Recognition of Gar1 by a nanobody

The surface this nanobody covers on Gar1, an H/ACA RNA-protein complex protein from Fervidicoccus fontis, consists of a strand near the amino terminus and the loops beside it. The strand offers backbone hydrogen bonds and alternating hydrophobic and basic side chains, while one loop presents an aromatic ring between two opposite charges. Every structure and binding effect described here comes from computation, not measurement.

Target sequence: MVKVLLKKLGVIEKVATNNLLLVKITDSKNIPNIGNRVLLPDFRGFGKVMDVIGNVNNPYAVIKPFKKEEDLSKYIGQVLLVDERTFTSRKKK

Starting nanobody: QVQLVESGGGLVQAGGSLRLSCAASGRTSSIIFSGWFRQAPGKEREFVAVVSRDGRKIDYAHSVKGRFTISRDNAKNTVYLQMNSLKPEDTAVYYCAVLTVLNELYFELYWGQGTQVTVSS

This is the structural model for those sequences.
């Protein structure tokens, strides 16, 4: 039996340009690393963190879905989870 | 903690049927999604089917749509995968998975040990 710990990233708030989504980060004191994979609540892979924007008290994650879709607005209001086993890098550039 | 036990695998001829079961025990009230994945030798594990706790959100891999049906029995804390019209390419180890809620920020994803399904020509 294998157990994986996942953390709530936040809720998808709006669709951005260039097939991107903005997620209001729930835990503003623990920002995800760029490149982290994100999951839907049904634990399937959804996309990755491309950037973190906004002020320190109200940060947003910029998410690029793996799959192109015609209508990303259907995801507004959905929760995304971070799979910590898929972290790509922790070093500064 | 949640424990998962898969059963119902076996050898079946092409065109046949099998029903897989995944019995959950422990903190089962915290489960919000249950699903099945499979892995054939030398291949990556792939999604098969998922169902939400209330049964309203169901999805399938395209390769199994129309042939497989996922369902839940909440009284028994058991998730089923009814597999019809089986093909040799369905041969794999089938894994049960569940997502549980710990609190407002954290979730746990549990995997079972797997059950072998072999479909012969």
């Amino acid at each position: 039996m294998v157990k994986v710990l996942l953390k709530k990233l936040g809720v998808i708030e709006k669709v951005a340009t260039n097939n991107l989504l903005l997620v209001k980060i729930t835990d503003s004191k623990n920002i995800p690393n760029i490149g982290n994979r994100v999951l839907l609540p049904d634990f399937r892979g959804f996309g990755k963190v491309m950037d973190v924007i906004g002020n320190v008290n109200n940060p947003y994650a910029v998410i690029k879905p793996f799959k192109k879709e015609e209508d990303l607005s259907k995801y507004i209001g959905q929760v995304l989870l971070v799979d910590e086993r898929t972290f790509t890098s922790r070093k500064k550039k | 903690q949640v424990q998962l036990v898969e059963s119902g695998g076996g050898l079946v001829q092409a065109g046949g049927s099998l029903r897989l079961s995944c019995a959950a025990s422990g903190r089962t009230s915290s489960i919000i999604f249950s699903g099945w994945f499979r892995q054939a030798p030398g291949k990556e594990r792939e999604f098969v089917a998922v169902v939400s706790r209330d049964g309203r959100k169901i999805d399938y891999a395209h390769s199994v749509k129309g042939r497989f049906t996922i369902s839940r029995d909440n009284a028994k804390n058991t998730v089923y995968l009814q597999m019809n019209s089986l093909k040799p390419e369905d041969t794999a180890v089938y894994y049960c998975a569940v997502l549980t809620v710990l609190n407002e920020l954290y979730f746990e994803l549990y995997w079972g040990q797997g059950t072998q399904v072999t479909v012969s020509s």

Numbering is sequential along each chain and follows no antibody scheme. The binder's third complementarity-determining loop, CDR3, runs along the target strand, pairing its backbone with target Val4, Leu6 and Lys8. Residues from all three CDRs and the framework meet the target loop spanning Pro41 to Arg44. Each candidate carries changes to the incumbent, the best binder so far, and is compared with it.

1. Upon changing phenylalanine 33 to valine and leucine 99 to tyrosine, the complex is predicted to form far less readily. In CDR1, the smaller valine keeps target Asp42 and Phe43 but no longer reaches Pro41. In CDR3, tyrosine retains the leucine's contacts and adds target Leu6, yet its bulk and hydroxyl may fit this hydrophobic site poorly.

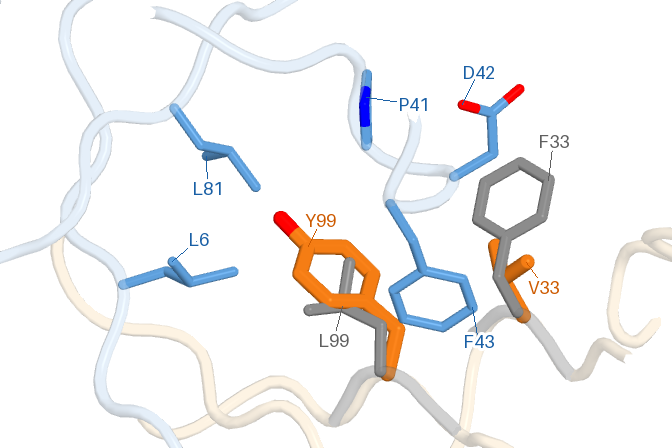
Leucine 99 to tyrosine and phenylalanine 33 to valine near target Leu6, Pro41 and Phe43, with old side chains gray, new ones orange and target residues blue. Each close-up shows one of several predicted models, with close polar atoms joined by dashes; the text follows the consensus of the predictions, so the two can differ.

2. Changing glutamate 108 to tryptophan and leucine 109 to glutamine appears, in the model, to impair binding severely. No reliable docked structure emerges. Of these CDR3 residues, Glu108 forms a salt bridge with target Lys3, which tryptophan cannot replace, and Leu109 rests against target Phe43. Either change could be responsible.

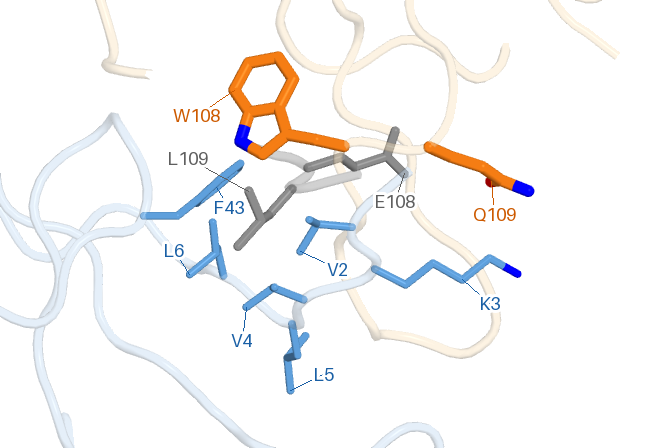
Glutamate 108 to tryptophan and leucine 109 to glutamine near target Lys3, Val4 and Phe43.

3. Following changes of serine 29 to phenylalanine, isoleucine 32 to leucine, arginine 53 to tryptophan and lysine 57 to serine, this binder is predicted to bind about as strongly as before. These CDR1 and CDR2 positions make no lasting target contact before or after, which probably explains their tolerance. The incumbent stays.

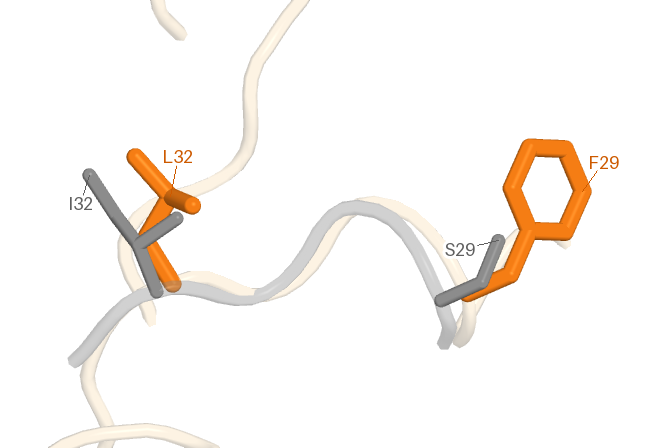
Serine 29 to phenylalanine and isoleucine 32 to leucine, with no target residue near enough to draw.

4. Following changes of aspartate 59 to glutamine, tyrosine 106 to glutamate, phenylalanine 107 to isoleucine and leucine 109 to methionine, predicted binding is greatly reduced. Neutral glutamine in CDR2 forfeits the salt bridge to target Arg44. Positions 106 and 107 lose their packing against target Lys7 and Lys8, respectively. Backbone pairing survives and methionine adds contacts with target Val4 and Leu6, which suggests that strand pairing alone is insufficient.

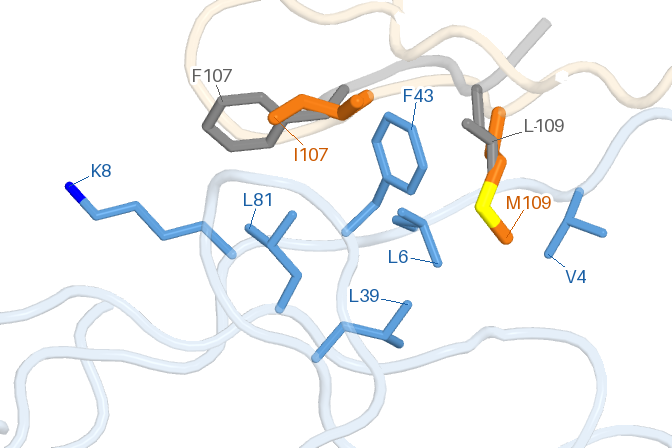
Leucine 109 to methionine and phenylalanine 107 to isoleucine near target Val4, Leu6, Lys8 and Leu81.

5. With phenylalanine 33 changed to isoleucine, glycine 35 to tyrosine, aspartate 59 to tyrosine and tyrosine 110 to glutamine, the binder is predicted to fall far short of the incumbent. Its placement becomes uncertain. The changes remove the acidic partner of target Arg44 and the ring lying against target Met1 and Lys3. They also add bulk in CDR1, where Gly35 only grazes target Phe43 and room may be scarce.

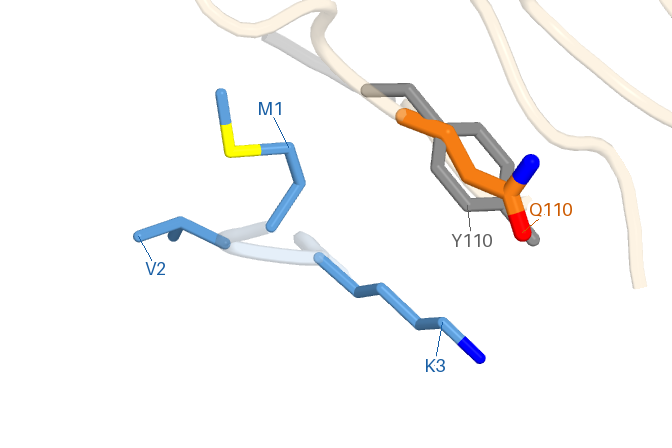
Tyrosine 110 to glutamine beside target Met1, Val2 and Lys3.

6. Upon changing phenylalanine 33 to aspartate and aspartate 59 to arginine, the modelled complex forms less readily. Binder Asp33 keeps only target Phe43, losing Pro41 and Asp42. Arg59 gains a salt bridge to target Asp42 but sits close to the positive Arg44, so repulsion plausibly offsets the new pairing.

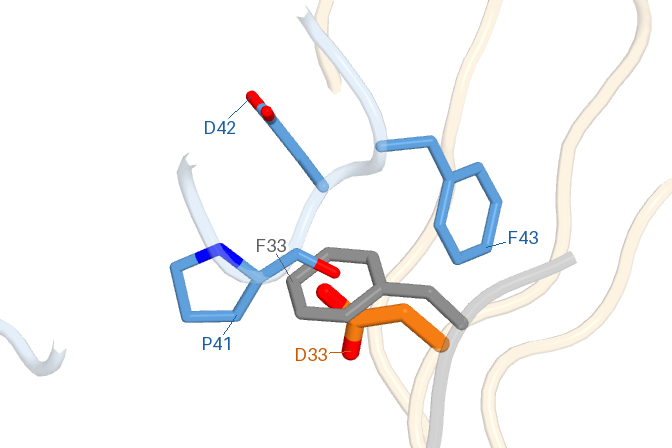
Phenylalanine 33 to aspartate beside target Pro41, Asp42 and Phe43.

7. Changing phenylalanine 33 to threonine, aspartate 59 to tyrosine, phenylalanine 107 to valine and leucine 109 to phenylalanine is predicted to impair binding severely. Threonine gives up target Pro41 and Asp42, and tyrosine loses Arg44 altogether. The two new CDR3 residues preserve backbone pairing and their former neighbors, although binder Leu105 slips off target Thr26. The thinner coverage of the target loops is a likely cost.

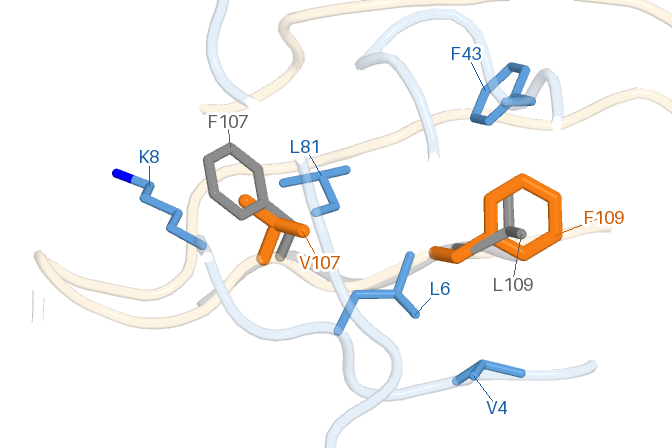
Phenylalanine 107 to valine and leucine 109 to phenylalanine near target Val4, Leu6, Phe43 and Leu81.

8. Following changes of glycine 35 to proline, leucine 105 to arginine, leucine 109 to phenylalanine and tyrosine 110 to tryptophan, this binder is expected to bind more weakly. In CDR3, Arg105 trades packing on target Thr26 and Asp27 for a salt bridge to Asp27, while the new rings retain the old contacts. Target Phe43 gains binder Trp111 but loses Phe33, Ala97 and Leu99, suggesting a disrupted pocket around it.

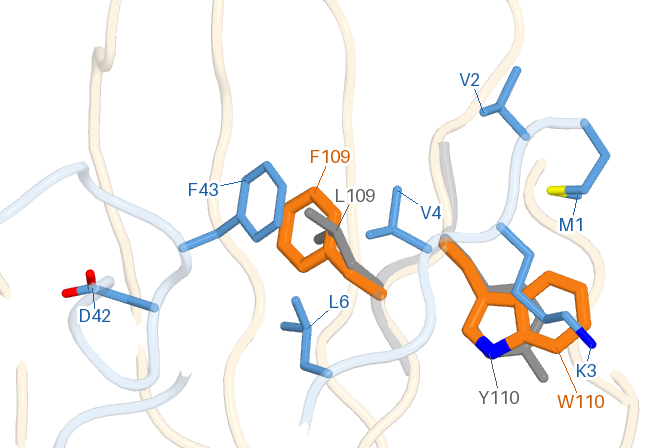
Leucine 109 to phenylalanine and tyrosine 110 to tryptophan near target Met1, Lys3, Val4 and Phe43.

9. Following changes of serine 34 to lysine and leucine 109 to glutamine, predicted binding is enhanced. Position 34 in CDR1 still only brushes target Phe43. Gln109 keeps the backbone bond to target Val4 and the contact with Phe43, and adds Leu6, although binder Trp111 stops packing against target Val2. Glutamine's methylene groups may supply useful packing despite its polar tip. Its acceptance here casts suspicion on the tryptophan in candidate 2. Both changes pass into a new incumbent.

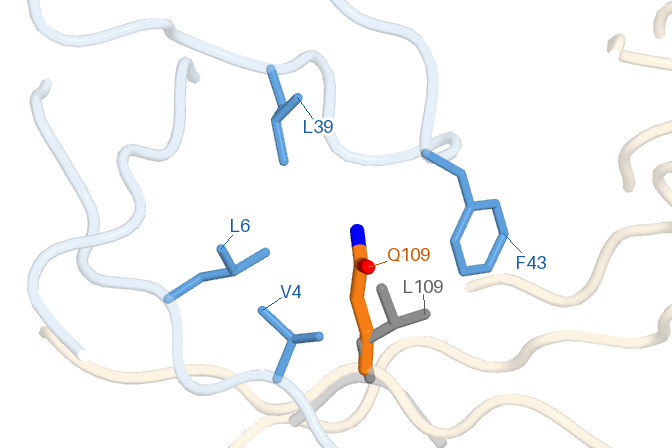
Leucine 109 to glutamine among target Val4, Leu6, Leu39 and Phe43.

10. With lysine 34 changed back to serine, valine 98 to isoleucine, glutamate 104 to aspartate and tyrosine 110 to asparagine, the binder is predicted to outperform the incumbent. Asn110 replaces packing on target Met1 and Lys3 with a hydrogen bond to Lys3. The binder's framework also engages, its Val2 making a backbone hydrogen bond to target Lys3 and its Leu4 meeting target Met1. The other changed positions remain marginal contacts. All four changes are carried forward.

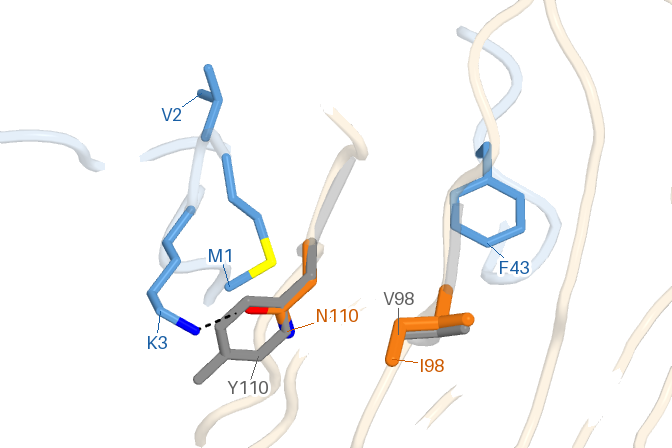
Tyrosine 110 to asparagine and valine 98 to isoleucine, with target Met1, Lys3 and Phe43.

11. Upon changing aspartate 104 back to glutamate and asparagine 110 back to tyrosine, the complex is predicted to form about as readily. Position 104 still skims target Lys8. Tyrosine resumes packing on target Met1 and Lys3, while the asparagine's hydrogen bond and the new framework contacts vanish. The two arrangements seem comparable, so those contacts do not clearly explain the previous gain. The incumbent is retained.

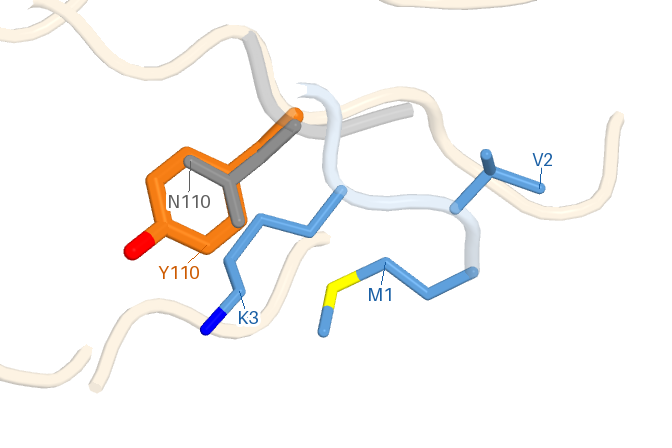
Asparagine 110 to tyrosine beside target Met1, Val2 and Lys3.

12. Changing leucine 99 to asparagine, leucine 102 to valine, glutamate 108 to threonine and glutamine 109 to aspartate appears, by computation, to impair binding greatly. No dependable arrangement is found. Binder Leu102 is peripheral and Glu108 lies against target Lys3, whereas Leu99 and Gln109 both touch target Phe43. Short polar or charged groups at those last two positions would probably be costly to bury.

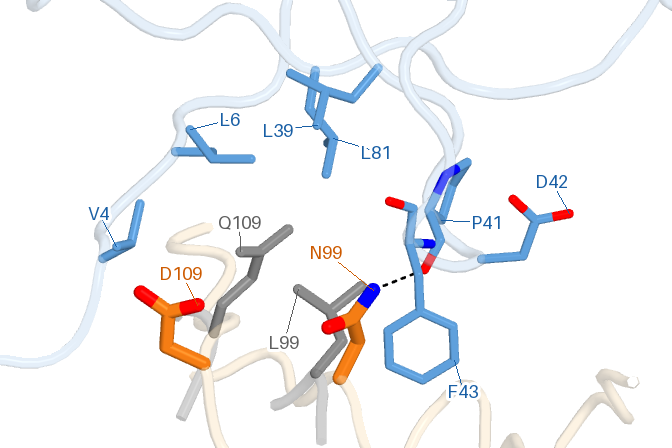
Leucine 99 to asparagine and glutamine 109 to aspartate near target Leu6, Pro41, Phe43 and Leu81.

13. Following changes of phenylalanine 33 to leucine and leucine 105 to tyrosine, this binder is predicted to bind far more weakly. Tyr105 preserves the backbone bond to target Lys8 and the packing on Thr26 and Asp27. Leu33 loses target Pro41, and binder Asp59 no longer packs against target Arg44. These modest differences do not account for so large a drop.

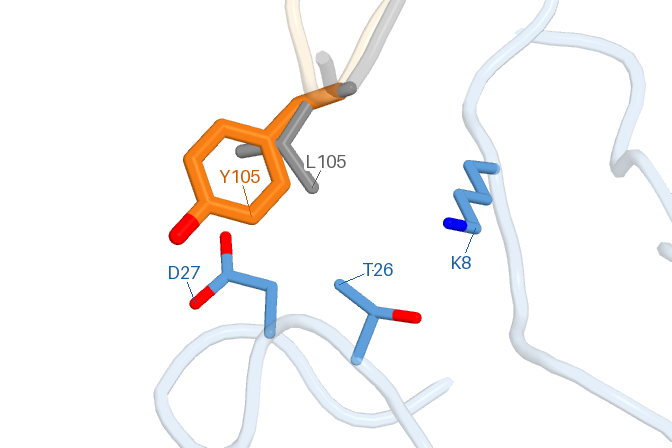
Leucine 105 to tyrosine beside target Lys8, Thr26 and Asp27.

14. Following changes of phenylalanine 33 to serine and isoleucine 98 to phenylalanine, predicted binding is essentially unaltered. Serine keeps target Phe43 but loses Pro41 and Asp42. Position 98 remains at the fringe, and binder Trp111 packs against target Val2 again. Unless something compensates, the ring at 33 is dispensable here, which cautions against blaming earlier declines on its removal. The incumbent stands.

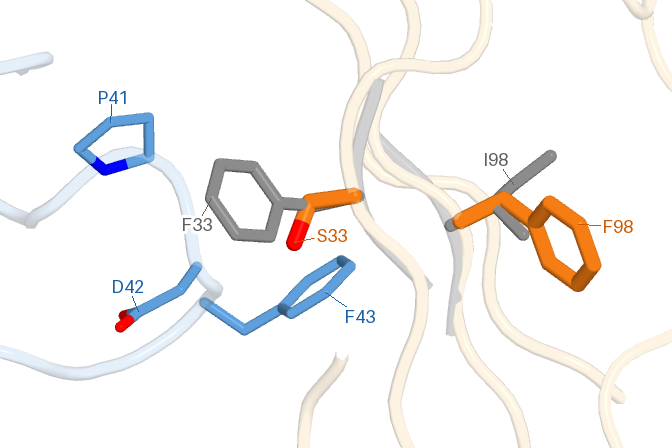
Phenylalanine 33 to serine and isoleucine 98 to phenylalanine near target Pro41, Asp42 and Phe43.

15. With phenylalanine 107 changed to methionine and glutamine 109 to aspartate, the binder greatly underperforms the incumbent in the prediction. The model cannot place it with confidence. Both positions pair with the target strand, Phe107 also resting on target Leu81 and Gln109 on Leu6 and Phe43. As in candidate 12, a carboxylate facing this hydrophobic patch is a plausible cause, though the lost ring may contribute.

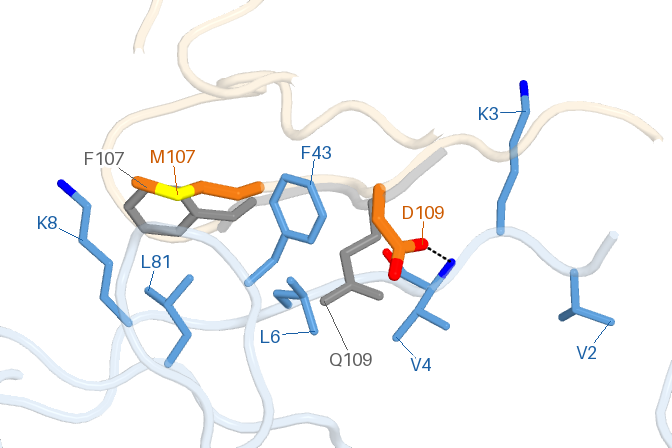
Glutamine 109 to aspartate and phenylalanine 107 to methionine near target Val4, Leu6, Phe43 and Leu81.

16. Upon changing glycine 35 to lysine and leucine 99 to lysine, the complex is expected to form far less readily. No well-defined binding mode results. The incumbent's Leu99 touches target Pro41, Phe43 and Leu81, and Gly35 borders Phe43. Two long, charged side chains would probably crowd this site and resist leaving water.

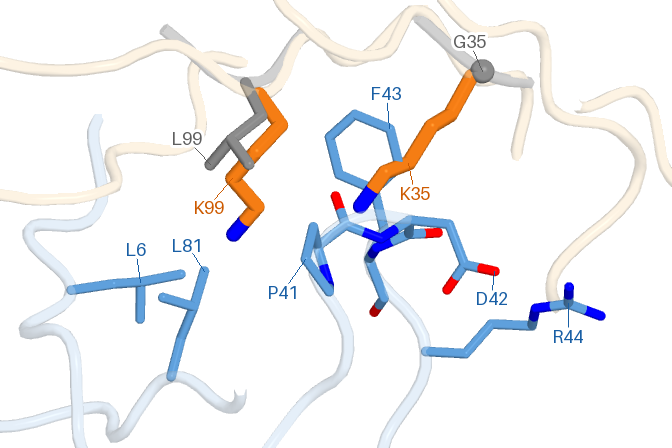
Leucine 99 to lysine and glycine 35 to lysine, laid onto the incumbent's pose near target Pro41, Phe43 and Leu81.

17. Changing glycine 35 to aspartate and valine 50 to alanine is predicted to impair binding severely. Asp35 presses against target Phe43 and Asp42, bringing like charges together. In CDR2, the smaller alanine keeps target Asp42 but loses Phe43. Binder Phe33 also leaves that ring, and the hydrogen bonds from binder Val2 and Asn110 to target Lys3 disappear. Repulsion and poorer packing may both contribute.

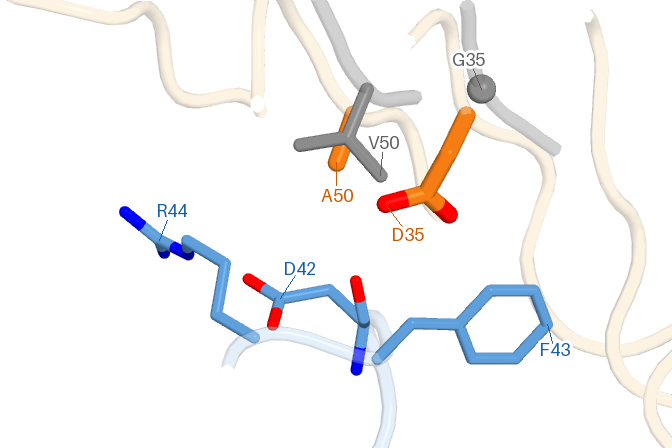
Valine 50 to alanine and glycine 35 to aspartate beside target Asp42, Phe43 and Arg44.

18. Following changes of serine 34 to valine, glycine 35 to phenylalanine, leucine 99 to isoleucine and glutamine 109 to methionine, this binder is predicted to bind far more weakly. Val34 has no persistent contact. Phe35 meets target Phe43, as binder Ile32 and Phe107 now do, but Met109 loses it. Ile99 gives up target Pro41 and Leu81, and binder Phe33 loses Pro41 and Asp42. The added bulk seems to rearrange the pocket at the expense of its existing fit.

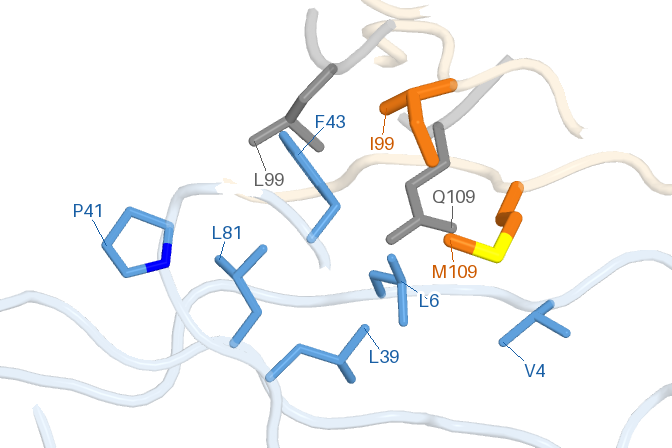
Glutamine 109 to methionine and leucine 99 to isoleucine near target Leu6, Pro41, Phe43 and Leu81.

The best design overall is candidate 10, which has a confidently modelled interface and is predicted to bind far better than the starting nanobody. Its net changes are valine 98 to isoleucine, glutamate 104 to aspartate, leucine 109 to glutamine and tyrosine 110 to asparagine.

Final nanobody: QVQLVESGGGLVQAGGSLRLSCAASGRTSSIIFSGWFRQAPGKEREFVAVVSRDGRKIDYAHSVKGRFTISRDNAKNTVYLQMNSLKPEDTAVYYCAILTVLNDLYFEQNWGQGTQVTVSS

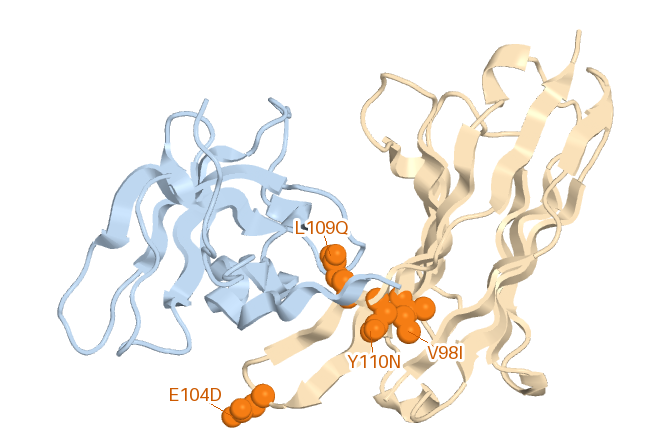
The whole final complex, with the target pale blue, the binder pale orange and side chains that differ from the start as orange spheres.

The predictions favor a binder whose backbone at 105, 107, 109 and 111 pairs with target Lys8, Leu6, Val4 and Val2. Along that segment they favor leucine at 105, aromatic rings at 106 and 107, glutamate at 108 beside target Lys3, and glutamine at 109. Either asparagine or tyrosine can serve at 110. Target Phe43 appears to want a close, mostly hydrophobic pocket of binder Phe37, Val50, Ala97 and Leu99, with glycine at 35 leaving room. Phenylalanine at 33 adds coverage but may be replaceable. Target Arg44 is best met by binder Phe47 and an aspartate at 59.

The predictions disfavor any of the side chains tried at 35, replacement of Leu99, aspartate at 109, and loss of the negative charge at 59. Because every candidate combines changes, these preferences are inferences from recurring patterns, and a new contact or salt bridge is not in itself a sign of a better design.